A protein surface that mixes oily and charged side chains poses a chemical problem: a binder must cover the oily ones without stranding the charges away from water. Such a site, spanning helices and strands, lies on the addiction module toxin RelE from unclassified Candidatus Peregrinibacteria. The binder here is a nanobody. Every structure and every change in binding described below comes from computation, and none has been measured.

The target sequence is: MVIFKFTKYAKRQFLKFENDIQLRITDKLKYLKSHPDIFSILVLMKDSRFTTHRLRVGSYRLILRLNVHKKNYIEFIVVKAGDRREVYK

The starting nanobody is: QVQLQESGGGLVQAGGSLRLSCAASGNIDGINVMGWYRQAPGKERELVASINSNGTAKYADSVKGRFTISRDNAKNTVYLQMNSLKPEDTAVYYCAAVQISPDPGGPYGGYLSRYWGQGTQVTVSS

Backbone model:
Amino acid sequence: MVIFKFTKYAKRQFLKFENDIQLRITDKLKYLKSHPDIFSILVLMKDSRFTTHRLRVGSYRLILRLNVHKKNYIEFIVVKAGDRREVYK
Amino acid sequence: QVQLQESGGGLVQAGGSLRLSCAASGNIDGINVMGWYRQAPGKERELVASINSNGTAKYADSVKGRFTISRDNAKNTVYLQMNSLKPEDTAVYYCAAVQISPDPGGPYGGYLSRYWGQGTQVTVSS
């Protein structure tokens, strides 16, 4: 089972995205939840103490923290989300 | 769980109009974007129109100026007014919703869910 939980900050960012972007991100997360190896799709972030991975959705990025990795349970926290030019600060 | 129920499809002559409705029921807290997709035989499902909880609407280029999406937040219902219908508008129309629901056991903002209706047929005769 794969879960993506949004921080309150990431939720606020997501709700401001244009309609089609919200739909595309939701579809991408649904695809990942059914994928046999989600780590082959996610990009590892090496130089961060707090975040572990990122997900690309067109020009947008979800910045993730791997919070739980157990047998049959993987939980990512969506720490922030945005256009690639803004989301990295 | 959220249920989406479409209505208003049917057969209409080219140049005519139809109004589709989609009512959301169940645990509807956190539904933000709702929209209409369509799928013609042998084609992929395509986004036609969408609207957020603030009333901001977007349209596919193929329907701009002919279709209008609207939302009644009190009834949790979205509508698609389809005017100047063409035979190429013939498809099954599906309601869709995005929900960011609360995290019941934690400090987080929630998680995303996607819902689909069962679809309603629109047929435009020439």
């Amino acid at each position: 089972m794969v879960i993506f939980k949004f921080t309150k900050y990431a939720k606020r960012q997501f709700l401001k995205f244009e309609n089609d972007i919200q739909l595309r991100i939701t579809d991408k997360l649904k695809y990942l939840k059914s994928h046999p190896d989600i780590f082959s799709i996610l990009v590892l972030m090496k130089d961060s103490r707090f975040t572990t991975h990122r997900l690309r959705v067109g020009s947008y990025r979800l910045i993730l923290r791997l919070n739980v990795h157990k047998k049959n349970y993987i939980e990512f926290i969506v720490v922030k989300a945005g256009d690639r030019r803004e989301v990295y600060k | 769980q959220v249920q989406l129920q479409e209505s208003g499809g049917g057969l209409v002559q080219a140049g005519g109009s139809l109004r589709l409705s989609c009512a959301a029921s169940g645990n509807i807290d956190g539904i933000n974007v709702m929209g209409w997709y369509r799928q013609a035989p042998g084609k992929e499902r395509e986004l036609v129109a969408s609207i957020n909880s603030n009333g901001t609407a977007k349209y596919a280029d193929s329907v701009k100026g002919r279709f209008t999406i609207s939302r009644d937040n009190a009834k949790n219902t979205v509508y698609l007014q389809m005017n100047s219908l063409k035979p190429e508008d013939t498809a099954v129309y599906y309601c869709a919703a995005v929900q960011i629901s609360p995290d019941p056991g934690g400090p987080y903002g929630g998680y995303l869910s996607r819902y689909w209706g069962q679809g309603t047929q629109v047929t435009v005769s020439s």

Residues are numbered sequentially along each chain, without an antibody numbering scheme. Every swap is in the nanobody, and each variant is built on and compared with the running best, initially this starting design.

What does S50L do to a CDR2 serine that hydrogen-bonds to the target's N19 and rests against it? The modelled interaction gets weaker. Leucine touches target N19, D20 and L23 but makes no hydrogen bond, and the binder's L47 loses target L23. The extra bulk probably cannot repay the lost polar pairing.

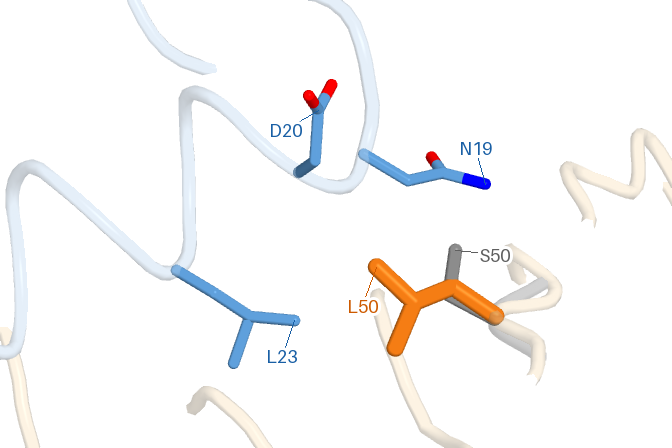
S50L beside target N19, D20 and L23, with the old side chain in gray, the new one in orange and target residues in blue. Only one of the repeated predictions is pictured each time, with dashes for its possible hydrogen bonds; the text follows the consensus of the predictions, so the two can differ.

How do D103G, Y108F and L112D fare together in CDR3? D103 has no steady partner, Y108 lies against target K5 and I77, and L112 nestles among target F6, F14, T26 and L29. The variant is strongly disfavored by the calculation, which finds no reliable pose. Burying aspartate among oily side chains is a plausible cause, though the swaps cannot be separated.

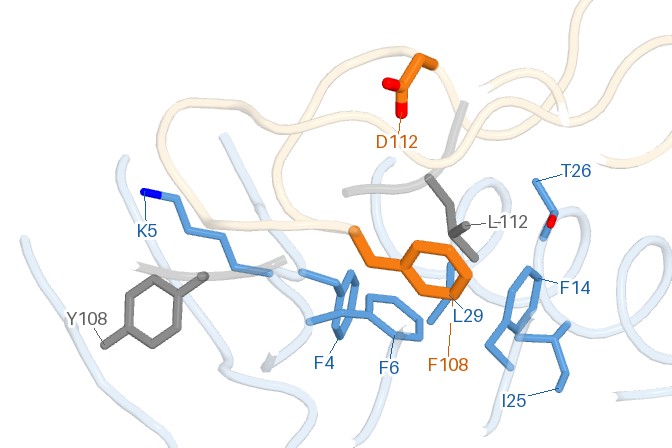
Y108F and L112D laid onto the earlier design's pose, near target K5, F6, F14, T26 and L29.

What about I28T, T56I and D103W? Neither I28 in CDR1 nor D103 has a lasting contact, while T56 in CDR2 has a backbone hydrogen bond with target N19. This variant is expected to be a stronger binder and becomes the running best. T28 stays free, I56 keeps the bond, and W103 settles against target I3 and K5. That added surface may help, but no swap is tested alone.

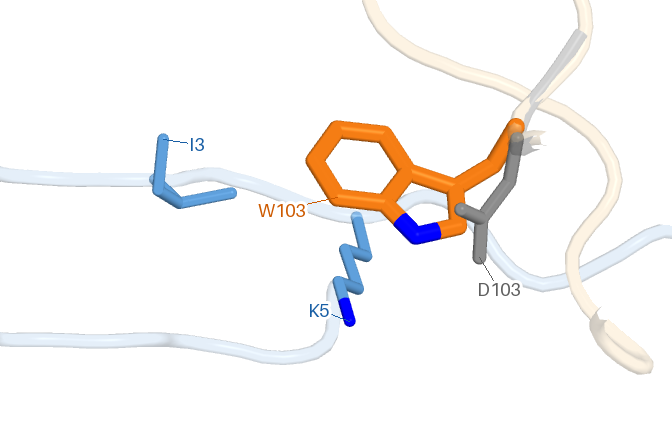
D103W with target I3 and K5.

Where do P107V and G109P lead? In CDR3, P107 only grazes target K8, whereas G109 bonds backbone to backbone with target F6 and also hydrogen-bonds to target K11. The modelled interaction gets much weaker, and no dependable pose emerges. Proline lacks a backbone NH and restricts the chain's angles, so it may spoil the pairing with the target strand, although valine could contribute.

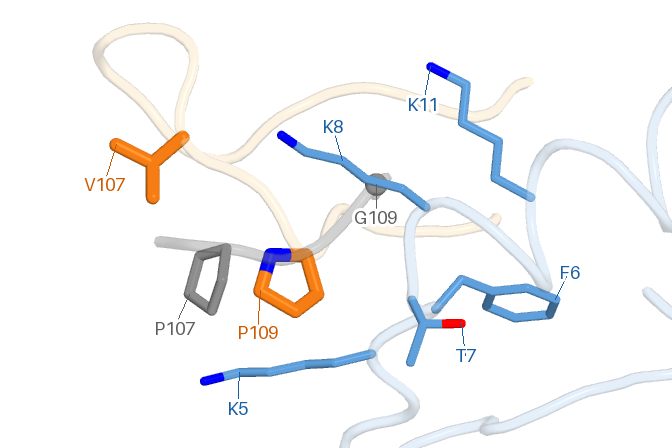
G109P and P107V laid onto the earlier design's pose, near target F6, K8 and K11.

And P107R alone, at that same glancing contact with target K8? The calculation favors it, and it joins the running best. Arginine still hardly reaches K8, and the binder's R114 loses its salt bridge to target D27, so the contacts do not explain the gain.

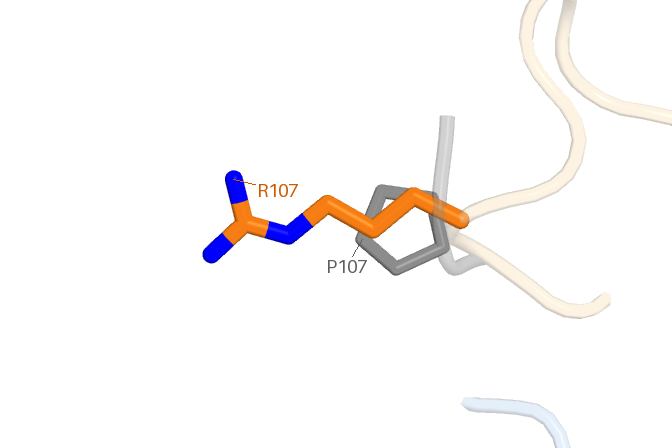
P107R, with no target residue close enough to be drawn.

What follows from V33T, N52Y and V98W? V33 in CDR1 touches target N19, Q22 and L23, N52 in CDR2 brushes target N19, and V98 in CDR3 sits against target F14, L23 and T26. The variant is expected to be a much weaker binder, with no trustworthy pose. The large rings may crowd the helical face, or threonine may be too polar beside L23.

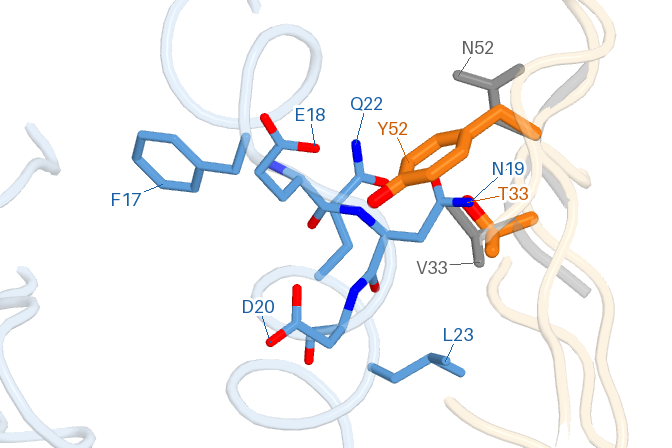
N52Y and V33T laid onto the earlier design's pose, near target N19, Q22 and L23.

How does G110R affect a CDR3 glycine whose backbone pairs with that of target F6? The modelled interaction gets far weaker. Arginine keeps that bond and reaches target K8 and K11, bringing its positive charge close to K11. Meanwhile the binder's G109 loses its bond to target F6, and Y108 leaves target K5 and F6. Charge repulsion, loop distortion or both could be responsible.

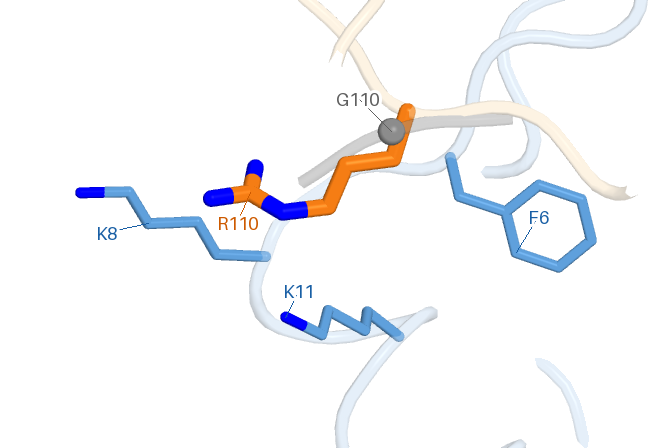
G110R with target F6, K8 and K11.

What happens with the opposite charge, G110E, alongside S113L? G110 has its backbone bond to target F6, and S113 in CDR3 skims target T26. This pair is heavily disfavored by the calculation. L113 remains peripheral and glutamate forms a salt bridge with target K11, yet the binder's Y108 and G109 suffer the same losses as with arginine. Since either charge brings this pattern, the likelier trouble is fitting a side chain here at all.

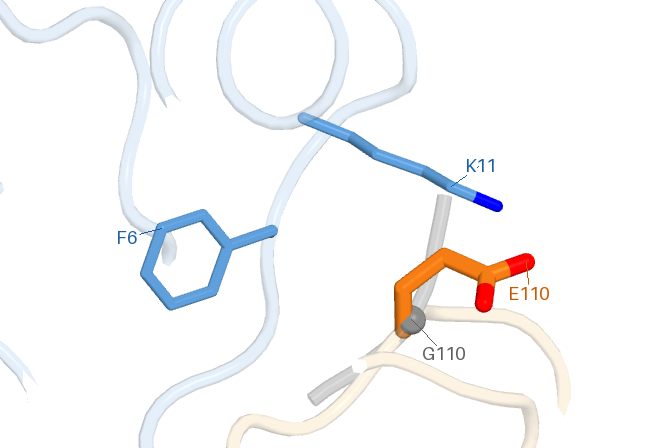
G110E with target F6 and K11.

What comes of I100V and W103D in CDR3, where I100 touches target K11, F14 and L15, and W103 covers target I3 and K5? The modelled interaction gets stronger, and both swaps enter the running best. Valine retains only K11, the restored aspartate now forms a salt bridge with K5, and framework W116 comes to rest on target D27. The charge pair may outweigh the lost packing, though the credit cannot be divided.

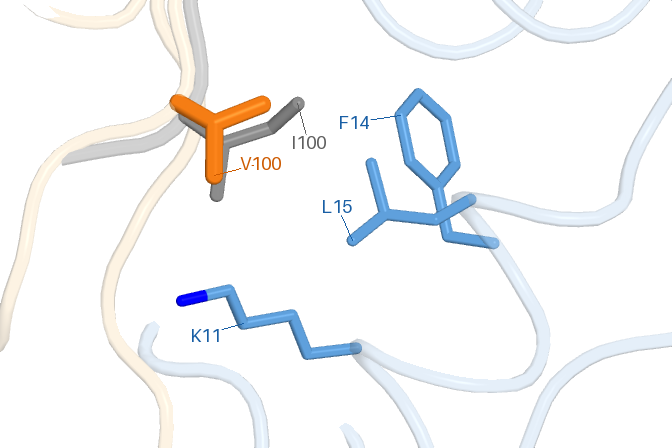
I100V with target K11, F14 and L15.

How does CDR2 respond to S53I, I56Y and K58G? S53 has no regular partner, I56 has its backbone bond with target N19, and K58 forms a salt bridge with target E18. Predicted binding is about the same, so the running best stands. I53 finds no partner, Y56 keeps the bond, and glycine gives up the salt bridge. That bridge may be worth little, unless the other swaps compensate.

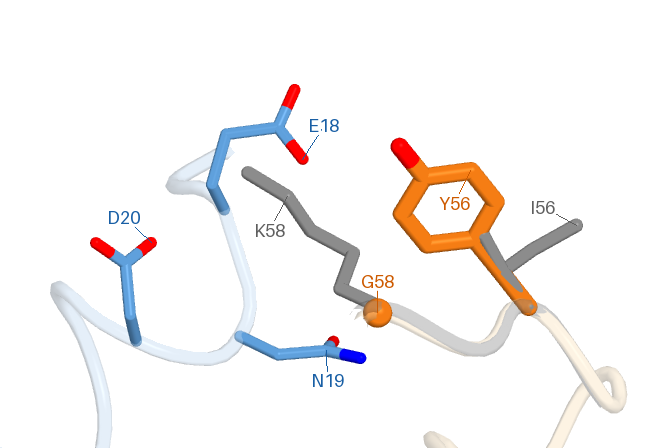
I56Y and K58G near target E18, N19 and D20.

What do Y108H, G110P and L112I do? Y108 rests on target K5 and I77, G110 pairs with target F6, and L112 contacts target F6, F14 and T26. The result is expected to be a weaker binder. H108 and P110 make no steady contact, I112 loses T26, and the binder's G109 loses its bonds to target F6 and K11. Proline interrupting the backbone pairing is a reasonable, unproven explanation.

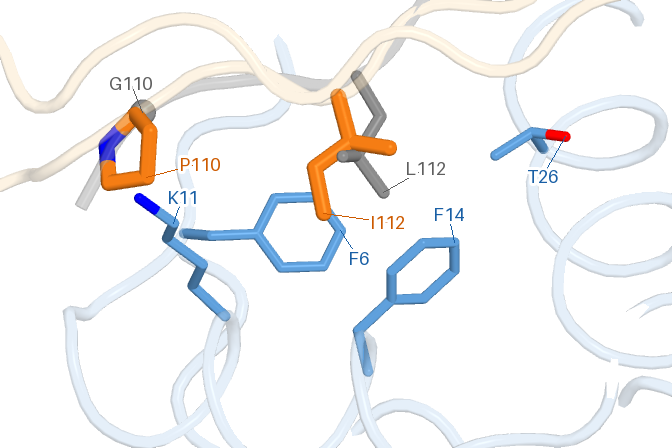
L112I and G110P near target F6, K11, F14 and T26.

Consider N52Q, Y108N and S113A: what changes, given that N52 and S113 merely brush target N19 and T26, respectively, while Y108 leans on target K5 and I77? The calculation disfavors the combination. Q52 gains a hydrogen bond to N19 and A113 stays marginal, but N108 only skims target F6 and K8. Losing the tyrosine's packing may cost more than the new bond returns.

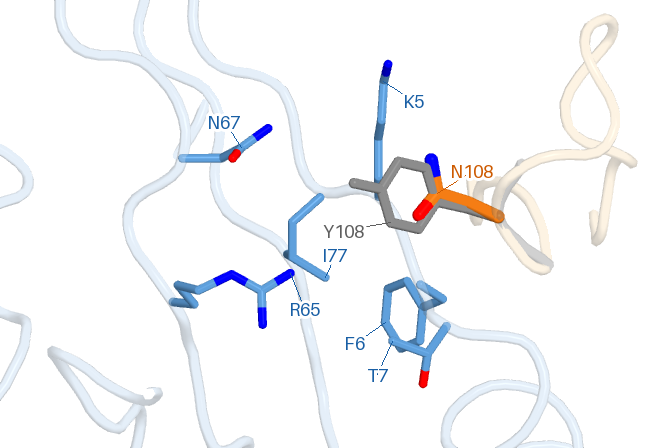
Y108N with target K5, F6 and I77.

How about S50Q with Y108I, replacing the serine bonded to target N19 and the tyrosine against target K5 and I77? The modelled interaction gets far weaker, leaving no credible pose. Glutamine, like leucine earlier, may be too long for position 50, and branched isoleucine may fit poorly at 108. Either could be responsible.

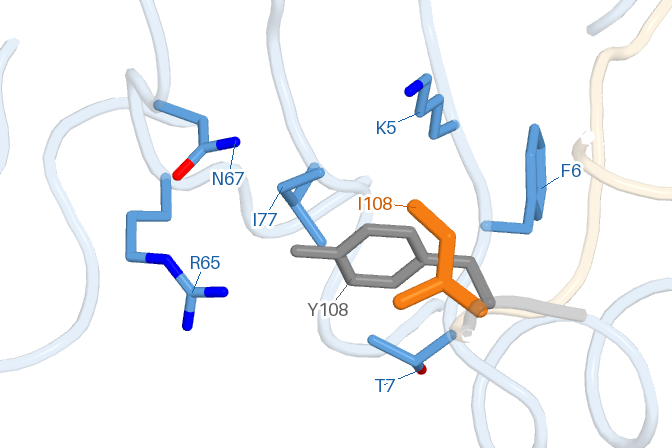
Y108I with target K5, F6 and I77.

What is the effect of I51V and L112Y? I51 in CDR2 scarcely meets target N19, while L112 sits among target F6, F14 and T26. This variant is expected to be a much weaker binder. V51 stays marginal, and Y112 keeps the leucine's partners and adds target L15, but the binder's V98 loses F14. The ring probably overfills the space that positions 98 and 112 share.

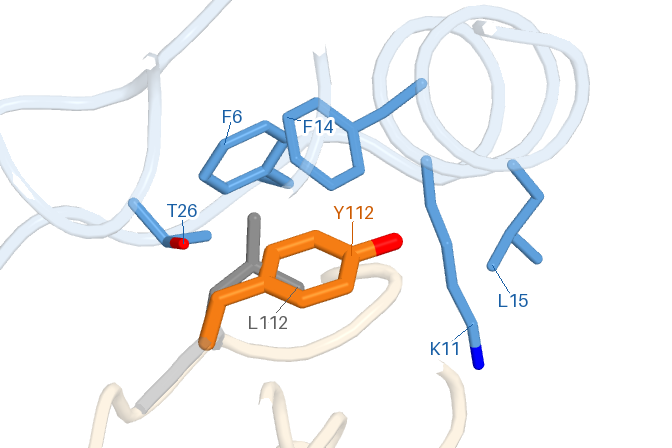
L112Y with target F6, F14, L15 and T26.

What does G109K bring to the glycine that hydrogen-bonds with target F6 and K11? The swap is disfavored by the calculation. Lysine preserves those bonds and adds contact with target T7 and K8, while the binder's W116 stops packing against target D27. The cause is unclear, though this stretch of loop may need glycine's flexibility.

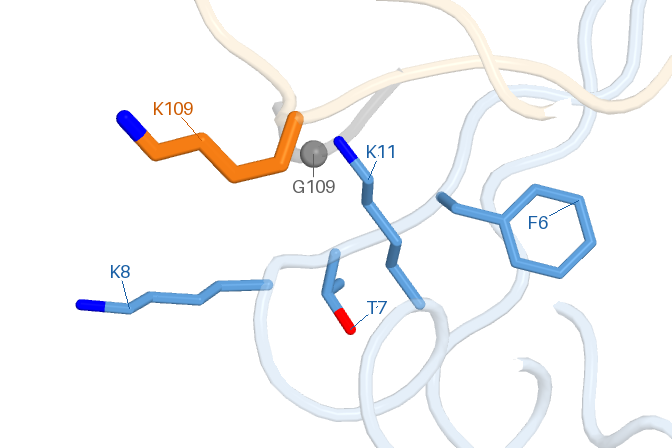
G109K with target F6, T7, K8 and K11.

Does K58R matter, at the lysine paired with target E18? The modelled interaction is essentially unchanged, and the swap is not kept. Arginine makes the same salt bridge, apparently serving equally well.

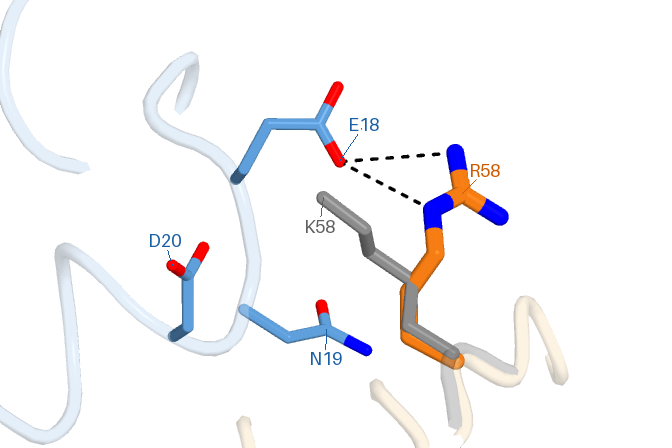
K58R with target E18, N19 and D20.

And N32Q, lengthening a CDR1 asparagine that hydrogen-bonds to target Q22? The calculation shows no real preference, so asparagine stays. Glutamine trades the bond for contact with target L15, seemingly an even exchange.

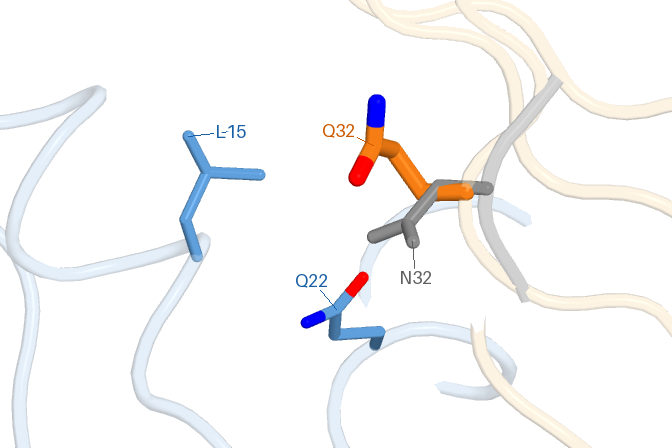
N32Q with target L15 and Q22.

Where do I56V and Y108L leave things, given the backbone bond of I56 with target N19 and the hold of Y108 on target K5 and I77? The variant is expected to bind about as well, and the running best is retained. V56 keeps the bond, L108 keeps K5 but loses I77, and the binder's G106 gains a backbone hydrogen bond with target K8. An aromatic ring thus appears dispensable at 108 when leucine can cover the lysine's hydrocarbon stem.

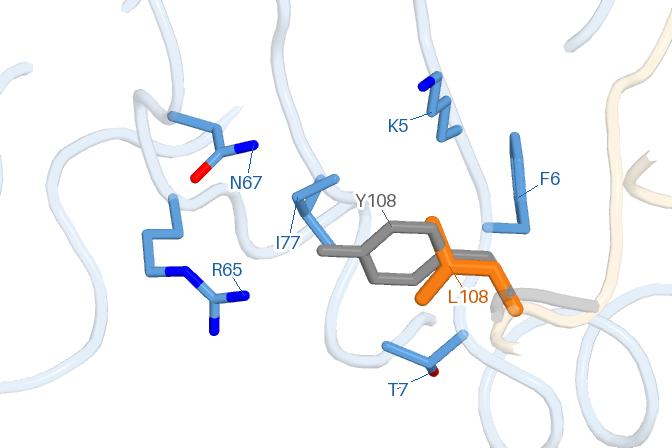
Y108L with target K5, F6 and I77.

What does V98Q do to the valine set against target F14, L23 and T26? The modelled interaction gets weaker. Glutamine hydrogen-bonds to target Q22 but loses L23, and the binder's R114 and W116 lose hydrogen bonds to target L23, T26 and D27, although R114 regains a salt bridge with D27. A longer, polar side chain probably unsettles this oily patch and its rim.

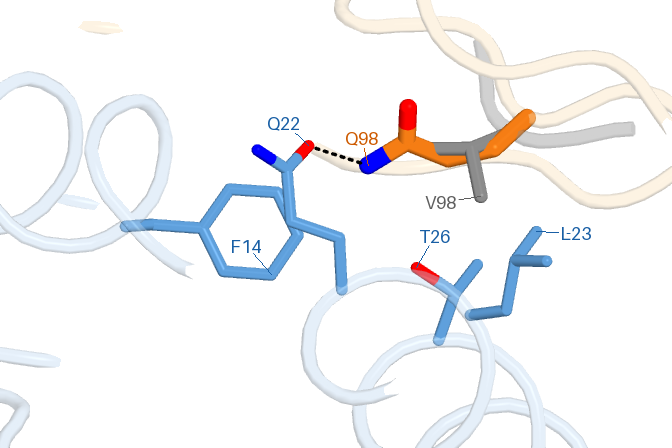
V98Q with target F14, Q22, L23 and T26.

The overall best carries I28T, T56I, I100V and P107R, with position 103 back at aspartate. It is expected to be a much stronger binder than the start, and its interface is predicted with confidence.

Its sequence is: QVQLQESGGGLVQAGGSLRLSCAASGNTDGINVMGWYRQAPGKERELVASINSNGIAKYADSVKGRFTISRDNAKNTVYLQMNSLKPEDTAVYYCAAVQVSPDPGGRYGGYLSRYWGQGTQVTVSS

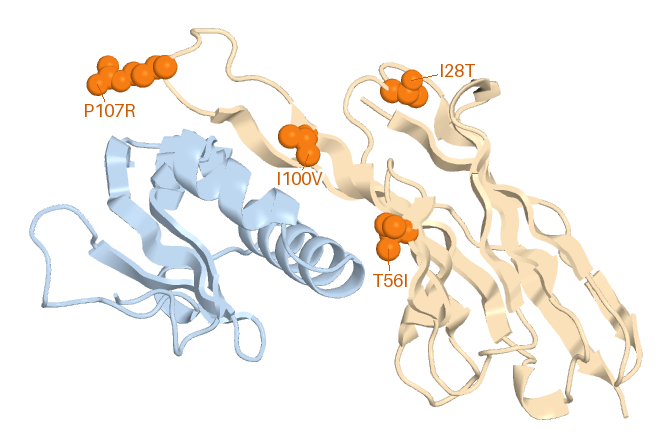
The whole final complex, with the target in pale blue, the binder in pale orange and side chains that differ from the start as orange spheres.

On this target, the predictions favor an interface carried largely by CDR3. The binder's G109 and G110 pair with the backbone of target F6 and are best left as glycines. Its V98 and L112 cover the patch around target F14 and T26, where modest aliphatic side chains appear to fit. Position 108 takes tyrosine or leucine against target K5, which also pairs with the binder's D103, while the binder's R114 and W116 hold the rim around target D27 and K30. Near target N19, the calculations prefer a small hydrogen-bonding serine at binder position 50, with more latitude at 32, 56 and 58. They argue against side chains at 109 or 110, added bulk at 50, and large rings or polar groups at 98 and 112, even when these bring new contacts.